# A minibinder on the helical face of a DUF6673 protein

The binder covered a mostly helical surface of a DUF6673 domain-containing protein from Eubacteriales, where leucine, isoleucine and aromatic side chains lay among polar and charged ones. The 76-residue minibinder met this surface with its first helix, the following loop and part of its second helix.

Target sequence, possibly one domain of the protein: MIINNVEIGQLDIFDADSSEKYEKTIDKVIKEAQDSKGLKLSSAIRKQCNAVFNCFNELFGEGTAKKIFGEKVNLLICLKAFDELKNGISEQIKQSEEELNTISSKYSSDRAKRRTKVK

Starting binder sequence: PSAEFIAAIAQFILANIALNMPGFNNEDGIEKVIEVIEDFIEDVKEEPETEFTKKMLKLAKERLKIAKKKLKEARQ

Co-folded model of the target and the binder:
């Protein structure tokens, strides 16, 4: 997945531990970004950007945020990067659905067609 | 827009991105998103009425409705 023009790797959404960590990490972004309204603008920017930095480091490993952002603490760059993360995970899920379909089509015999699908 | 309102907009944006994250379905996380959106609605009402703040208020109310629906589904 490419974030701010940097290749950082992929998440395995079908791994139970990775999936649990992902959901908990997203919760923490919101918690860590809270109460920024009462701060000076520069402090609010730092607090919200740090929430995004921590997110990337927890999901992809220590040093990931530095690779993506360098020394820049820029609110708009961080917001865009977080949206790109959302888009990248959505694309991984789409690719995983295609893999499941490929696996299933190996068994496209009359015997395989008798099973009821649950949606 | 005031410095405080810029920070509020950013918190609202982060919450909306999180709400759209695939697999973000836990009740506690959705409740936090709702809290952020409700607080943002009040912040918008305190700002001078402009085309921008009108658009933000409309969007926030729409996103609140979506978040509340998602919370109800998560509790079932």

Every statement about binding here rests on a prediction, with structures and outcomes alike computed rather than measured. Each step made substitutions in the best design so far, and residues belong to the binder unless assigned to the target.

## The middle of the first helix

Step 1 introduced E4T+A10E+Q11M+N26D. Glu4 had touched target Lys37, Ala10 had rested on target Leu75, Gln11 had hydrogen-bonded to the backbone of target Ser36, and Asn26 to target Glu23 and Asp27. Computed binding went down sharply, leaving no reliable model of the complex. Crowding at position 10 and repulsion between Asp26 and the target's acids were both plausible causes.

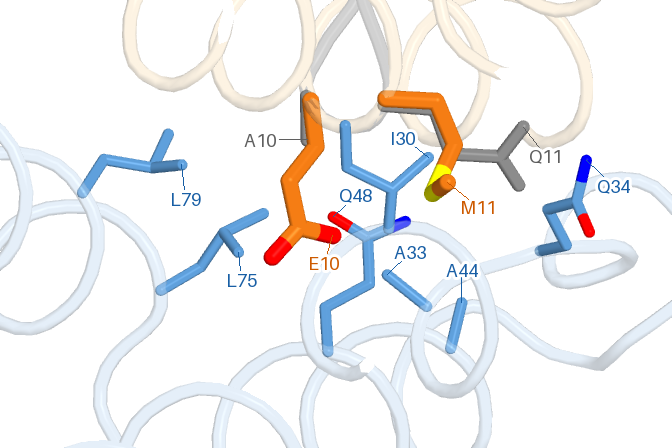
A10E and Q11M are overlaid on the earlier pose near target Ala33, Gln34 and Leu75, with old side chains gray, new ones orange and target residues blue. Here and below, any dashes link polar atoms that lie close in one sampled model; only those that persist from model to model count as bonds in the text.

Step 2 tried Q11E+I13V+I17V+K32L. Gln11 had contacted target Ala33, Gln34 and Ser36, the two isoleucines had covered target Leu79, Phe82, Asp83 and Lys86, and Lys32 had met target Lys31. The variant scored far below the start and could not be placed with confidence. Shortening both isoleucines may have thinned the nonpolar contact, although no substitution was isolated.

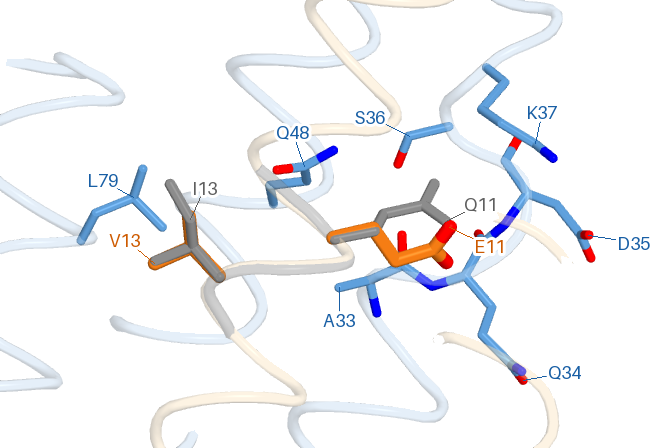
Q11E and I13V are overlaid on the earlier pose near target Gln34, Ser36 and Leu79.

In step 3, A8Y replaced an alanine that had only grazed target Lys37. It came out behind in the prediction. Tyr8 lay against that lysine, but Ala7 lost its contact with target Ser36, suggesting that the ring had shifted the helix.

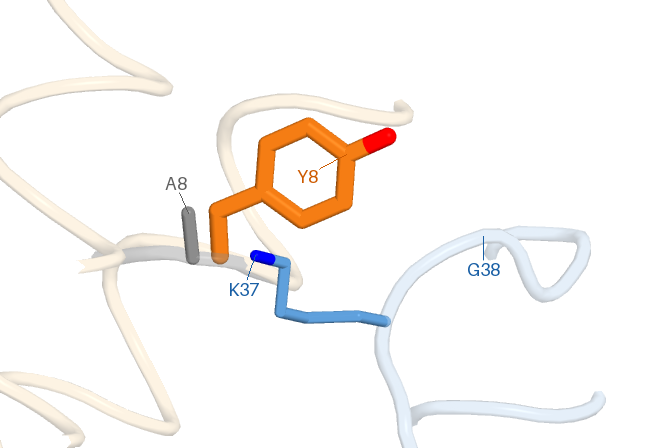
A8Y is shown beside target Lys37 and Gly38.

Step 4, A10G, removed the methyl group that had rested on target Leu75. Computed binding went up, and this became the best design so far. Gly10 only brushed target Gln48 and Leu79, while Leu14 gained contact with target Gln48 and Phe24 with target Ile30. Ala7 lost its packing on target Ser36, and Gln11 lost contact with target Gln34 and its hydrogen bond to the Ser36 backbone. The smaller residue may have let the helix settle into a closer fit.

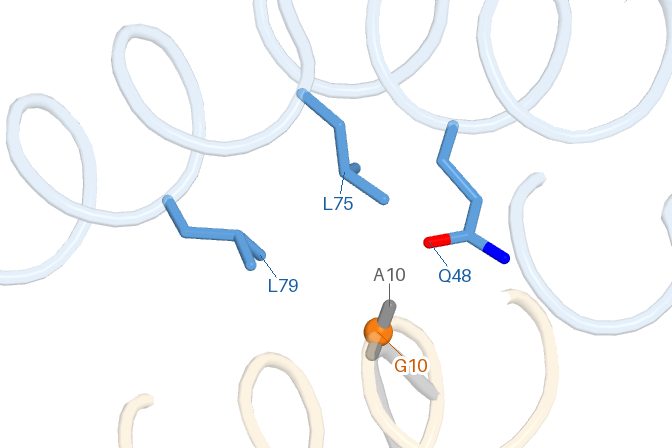
A10G is shown with target Gln48, Leu75 and Leu79.

## The nonpolar center and the loop

Step 5 applied P22T+F24L+E35D+D39S to the Gly10 design. Pro22 had lain against target Ile89, Ser90 and Ile93, and Phe24 against target Ile26 and Ile30; the two acids had scarcely reached target Gln34 and Lys37. The set was expected to reduce affinity greatly and gave no dependable pose. The loop substitutions were the likelier cause, since those residues had more contact to lose.

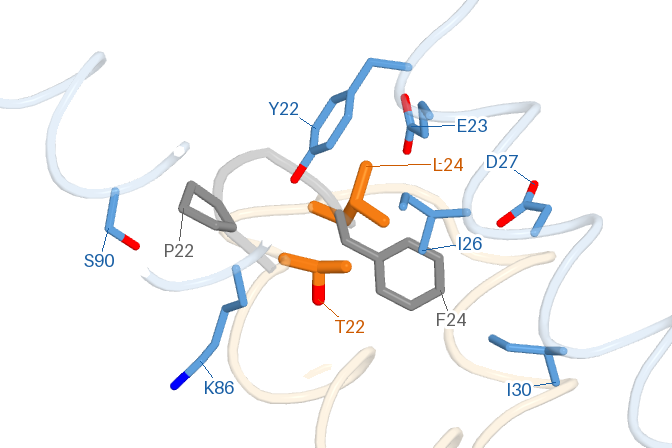
P22T and F24L are overlaid on the earlier pose near target Tyr22, Ile26, Ile30 and Ser90.

Step 6 combined A3S+G10Y+L14R+D39E. Ala3 had touched target Leu41, and Leu14 had sat among target Gln48, Leu79 and Phe82, while Gly10 and Asp39 had made only glancing contacts. The variant came out far behind in the prediction, with its placement unresolved. A ring at position 10 or a charge at the largely nonpolar position 14 could each have been responsible.

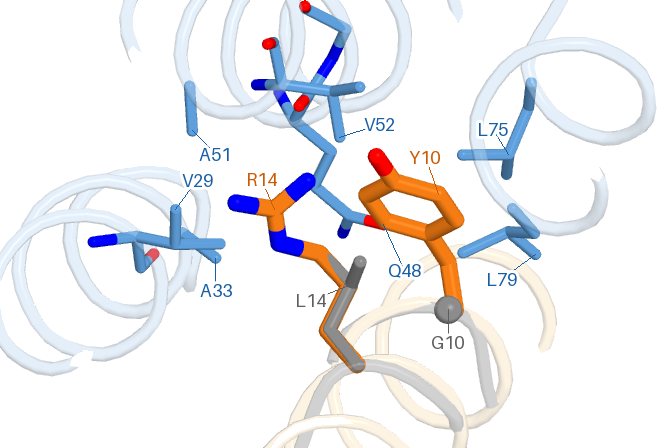
L14R and G10Y are overlaid on the earlier pose near target Gln48, Val52, Leu75 and Leu79.

Step 7 made L14F alone, enlarging the residue between target Gln48, Leu79 and Phe82. It scored below the best design so far. Phe14 kept those neighbors and added target Ala33, Val52 and Leu75, and Asn20 reached target Lys86. However, Gln11 lost target Ala33 and Phe24 lost target Ile30. The ring probably gained its local contacts at the expense of the fit elsewhere.

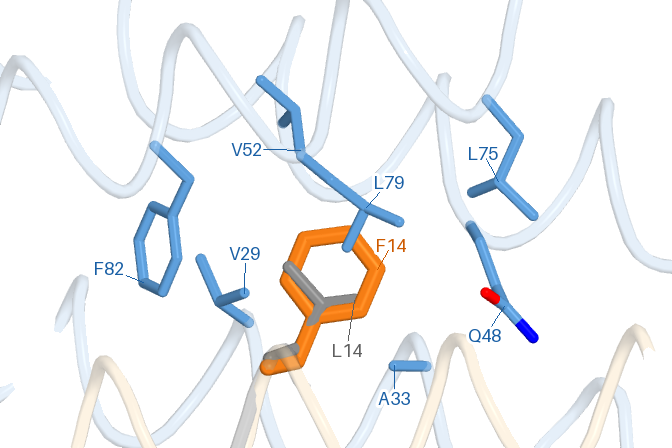
L14F is shown among target Ala33, Gln48, Val52, Leu75, Leu79 and Phe82.

Step 8 introduced A3L+I6F+Q11N+L14K. Ala3 and Ile6 had shared target Leu41, Gln11 had hydrogen-bonded to target Ser36, and Leu14 had adjoined target Leu79 and Phe82. Computed binding went down steeply, and no trustworthy complex emerged. The cost of burying Lys14 was a reasonable explanation, though the other substitutions may have contributed.

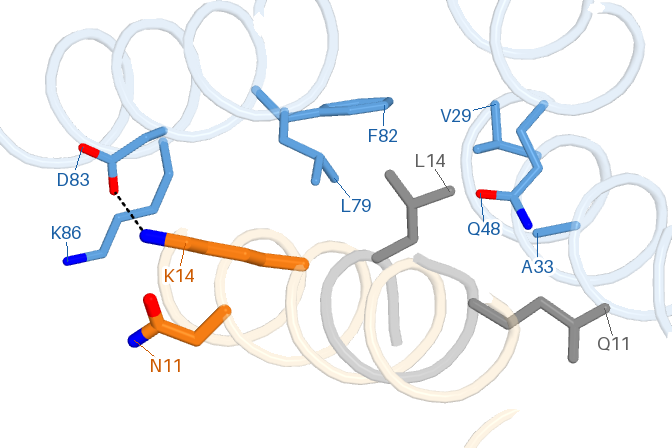
L14K and Q11N are shown near target Ala33, Gln48, Leu79 and Phe82.

Step 9, P22L, changed the proline that had touched target Ile89, Ser90 and Ile93 and hydrogen-bonded through its backbone to target Tyr22. This single substitution was expected to reduce affinity severely. No convincing pose remained. Because leucine is also nonpolar, the loss pointed to proline's compact shape or its restraint of the loop backbone.

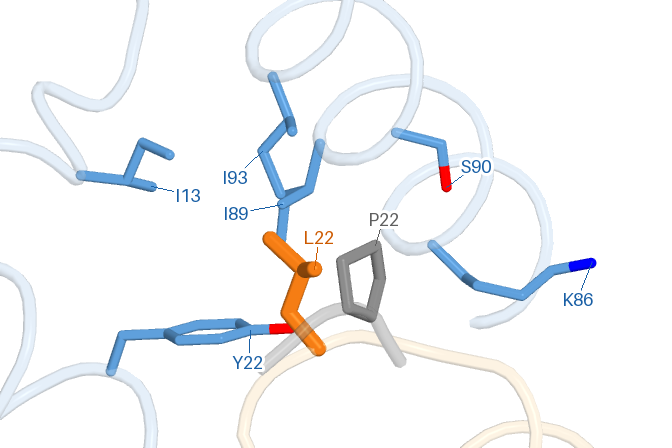
P22L is overlaid on the earlier pose near target Tyr22, Ile89, Ser90 and Ile93.

Step 10 tried G10A+I13L+A18R+F24Y. Gly10 had skimmed target Leu79, Ile13 had leaned on it, and Ala18 and Phe24 had both met target Ile30. The variant scored far below the best design so far and lacked a reliable pose. Ala10 had been compatible with the starting complex, so suspicion fell more on the others, particularly the long, charged Arg18.

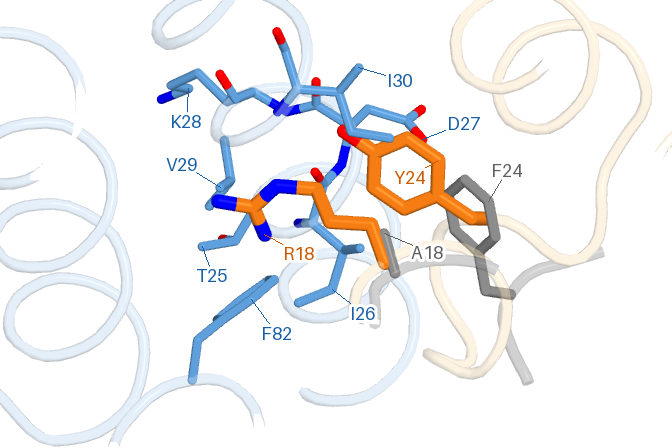
A18R and F24Y are overlaid on the earlier pose near target Ile26, Ile30 and Phe82.

## The flanks of the interface

Step 11 made I13T+N20I+V33L+D43N. Ile13 had contacted target Leu79, while Asn20, Val33 and Asp43 had lightly touched target Lys86, Ile30 and Lys37, respectively. The combination came out far behind in the prediction, and its position on the target was uncertain. The modest original contacts did not explain so large a loss.

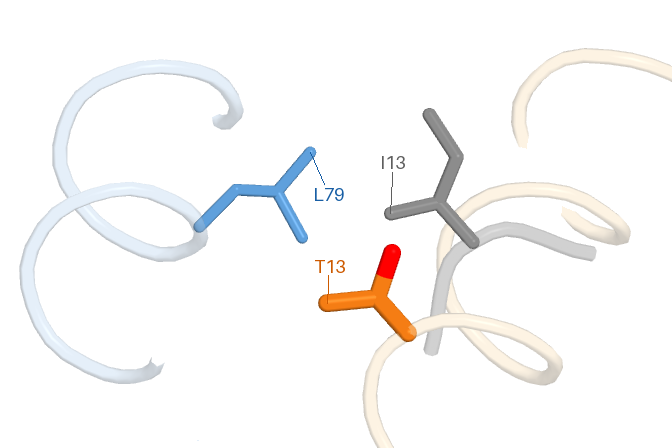
I13T, one of the combined substitutions, is shown beside target Leu79.

Step 12 isolated I13T, at the same contact with target Leu79. Computed binding stayed about level, and the substitution was not kept. Thr13 still met that leucine, presumably through its methyl group, and Asn20 gained contact with target Lys86. The preceding loss therefore seemed to involve the other substitutions, alone or in combination.

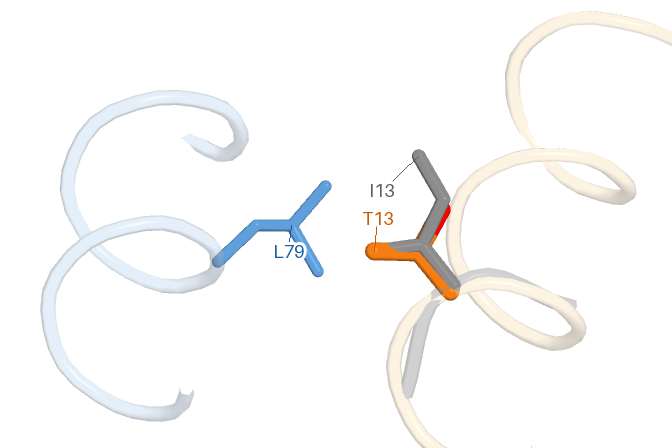
I13T alone is shown beside target Leu79.

Step 13 combined F24E+K32Y+E35D+V36D. Phe24 had covered target Ile26 and Ile30, Val36 had rested on target Gln34, and Lys32 and Glu35 had just reached that glutamine. Computed binding went far down, without a credible pose. Glu24 probably suited its site poorly, bringing a charge against the isoleucines and near target Glu23 and Asp27, but it was not tested separately.

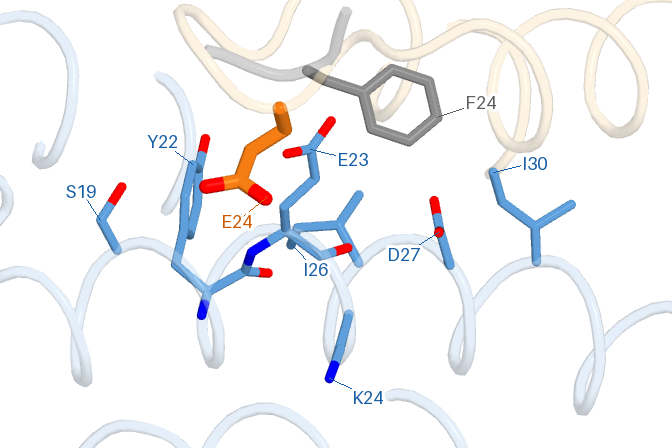
F24E is overlaid on the earlier pose near target Glu23, Ile26, Asp27 and Ile30.

## The contact face of the first helix

In step 14, G10Q added a side chain where glycine had brushed target Gln48 and Leu79. The variant scored far below the best design so far and could not be positioned reliably. Glycine had outperformed alanine, and sets containing glutamate or tyrosine here had also fallen far behind, all consistent with a shortage of room.

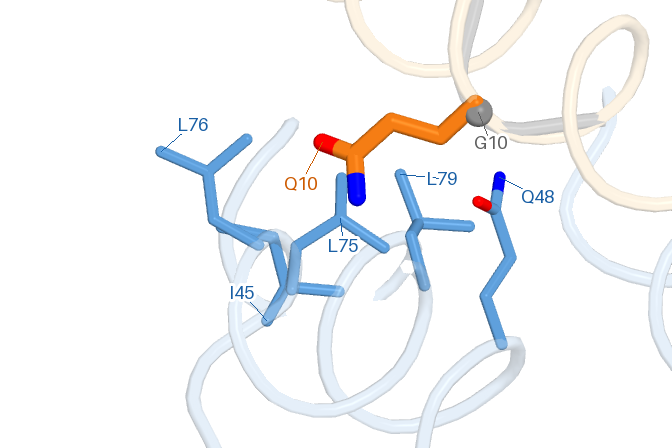
G10Q is overlaid on the earlier pose near target Gln48, Leu75 and Leu79.

Step 15 introduced I17Y+N26Y+V33Y+V36L. Ile17 had lain against target Phe82, Asp83 and Lys86, Asn26 had hydrogen-bonded to target Glu23 and Asp27, and the valines had faced target Ile30 and Gln34. The set was expected to reduce affinity greatly, and the modelled complex was unreliable. The tyrosines may have crowded the interface while removing the hydrogen bonds of the Asn26 side chain.

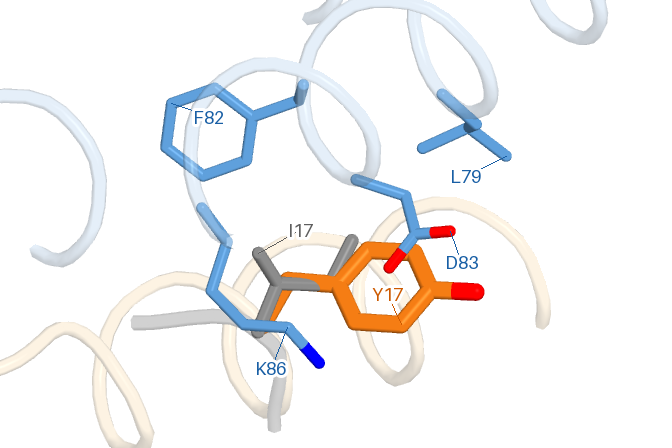
I17Y is shown with target Leu79, Phe82, Asp83 and Lys86.

Step 16, L14W, again replaced the leucine among target Gln48, Leu79 and Phe82. It came out far behind in the prediction, with no well-defined pose. The decline from leucine through phenylalanine to tryptophan suggested a nonpolar site with a size limit.

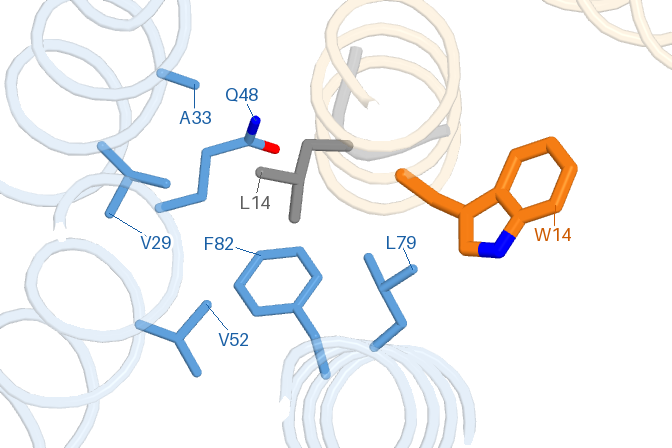
L14W is shown among target Val29, Gln48, Val52, Leu79 and Phe82.

## The amino-terminal end

Step 17 applied E4Q+A8D+I13T+R63Q to the Gly10 design. There, Ile13 had touched target Leu79, while Glu4, Ala8 and the third helix's Arg63 had no consistent target partner. The variant scored above that design and became the best design so far. Asp8 formed a salt bridge with target Lys37, Thr13 kept target Leu79, Gln4 grazed target Gly38 and Leu39, and Gln63 remained unengaged. Gln11 exchanged its hydrogen bond to target Ser36 for one to the backbone of target Gln34 and also met target Lys37, while Leu14 gained target Ala33. Since I13T alone had been neutral, the salt bridge was a plausible contributor, although it was never isolated.

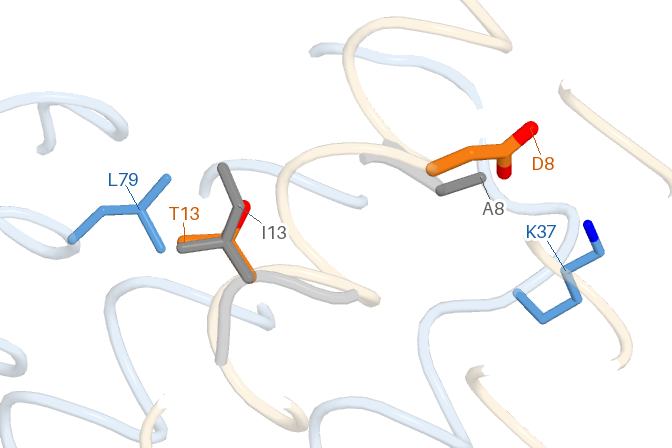
I13T and A8D are shown with target Leu79 and Lys37.

Step 18 made P1M+A3L+I6L+L19G in that new design. Ala3 and Ile6 had contacted target Leu41, whereas Pro1 and Leu19 had made no lasting contact. Computed binding went up, and the substitutions were kept. Leu3 and Leu6 both lay against target Leu41, now joined by Ala7. Met1 remained unengaged, Gly19 lightly touched target Ile30, and Met21 lost target Tyr22. Fuller nonpolar coverage of target Leu41 may have helped, but no single substitution could be credited.

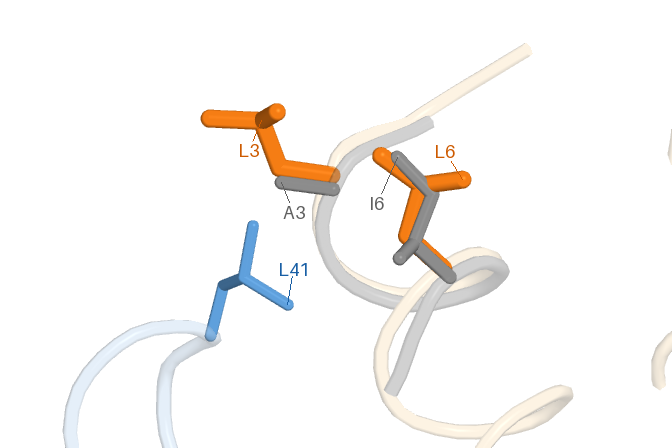
I6L and A3L are shown around target Leu41.

## The interface as a whole

The design from step 18 was the best overall and came out far ahead of the start in the prediction. It carried P1M+A3L+E4Q+I6L+A8D+A10G+I13T+L19G+R63Q, and its interface was modelled with confidence.

Final binder sequence: MSLQFLADIGQFTLANIAGNMPGFNNEDGIEKVIEVIEDFIEDVKEEPETEFTKKMLKLAKEQLKIAKKKLKEARQ

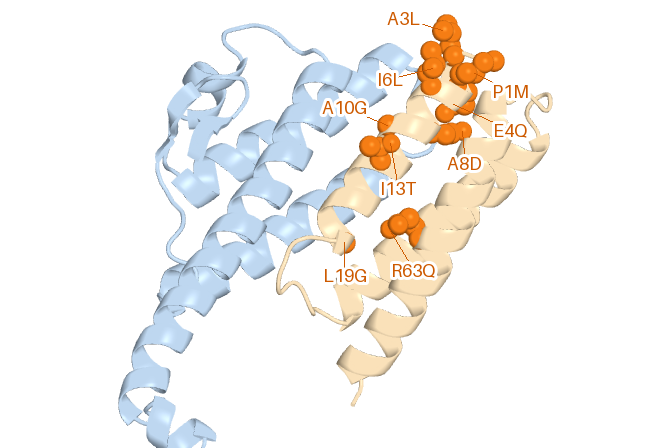
The final complex is shown with the target pale blue, the binder pale orange and side chains that differ from the start as orange spheres.

The predictions favored a closely fitted nonpolar center, with Leu14, Ile17, Ala18 and Met21 around target Phe82 and Phe24 over target Ile26 and Ile30. Single substitutions gave the clearest preferences: glycine at position 10, leucine over larger aromatics at 14, and proline over leucine at 22. Position 13 accepted either isoleucine or threonine.

Around that center, the favored design had leucines at positions 3 and 6 against target Leu41, acids at 8 and 43 paired with target Lys37, and hydrogen-bonding amides at 11 and 26. These preferences were less certain, resting on modelled contacts and grouped substitutions. The predictions argued against added bulk at positions 10 and 14, tyrosine at 8 and loss of the loop proline, and more tentatively against charged side chains at 14, 18 and 24.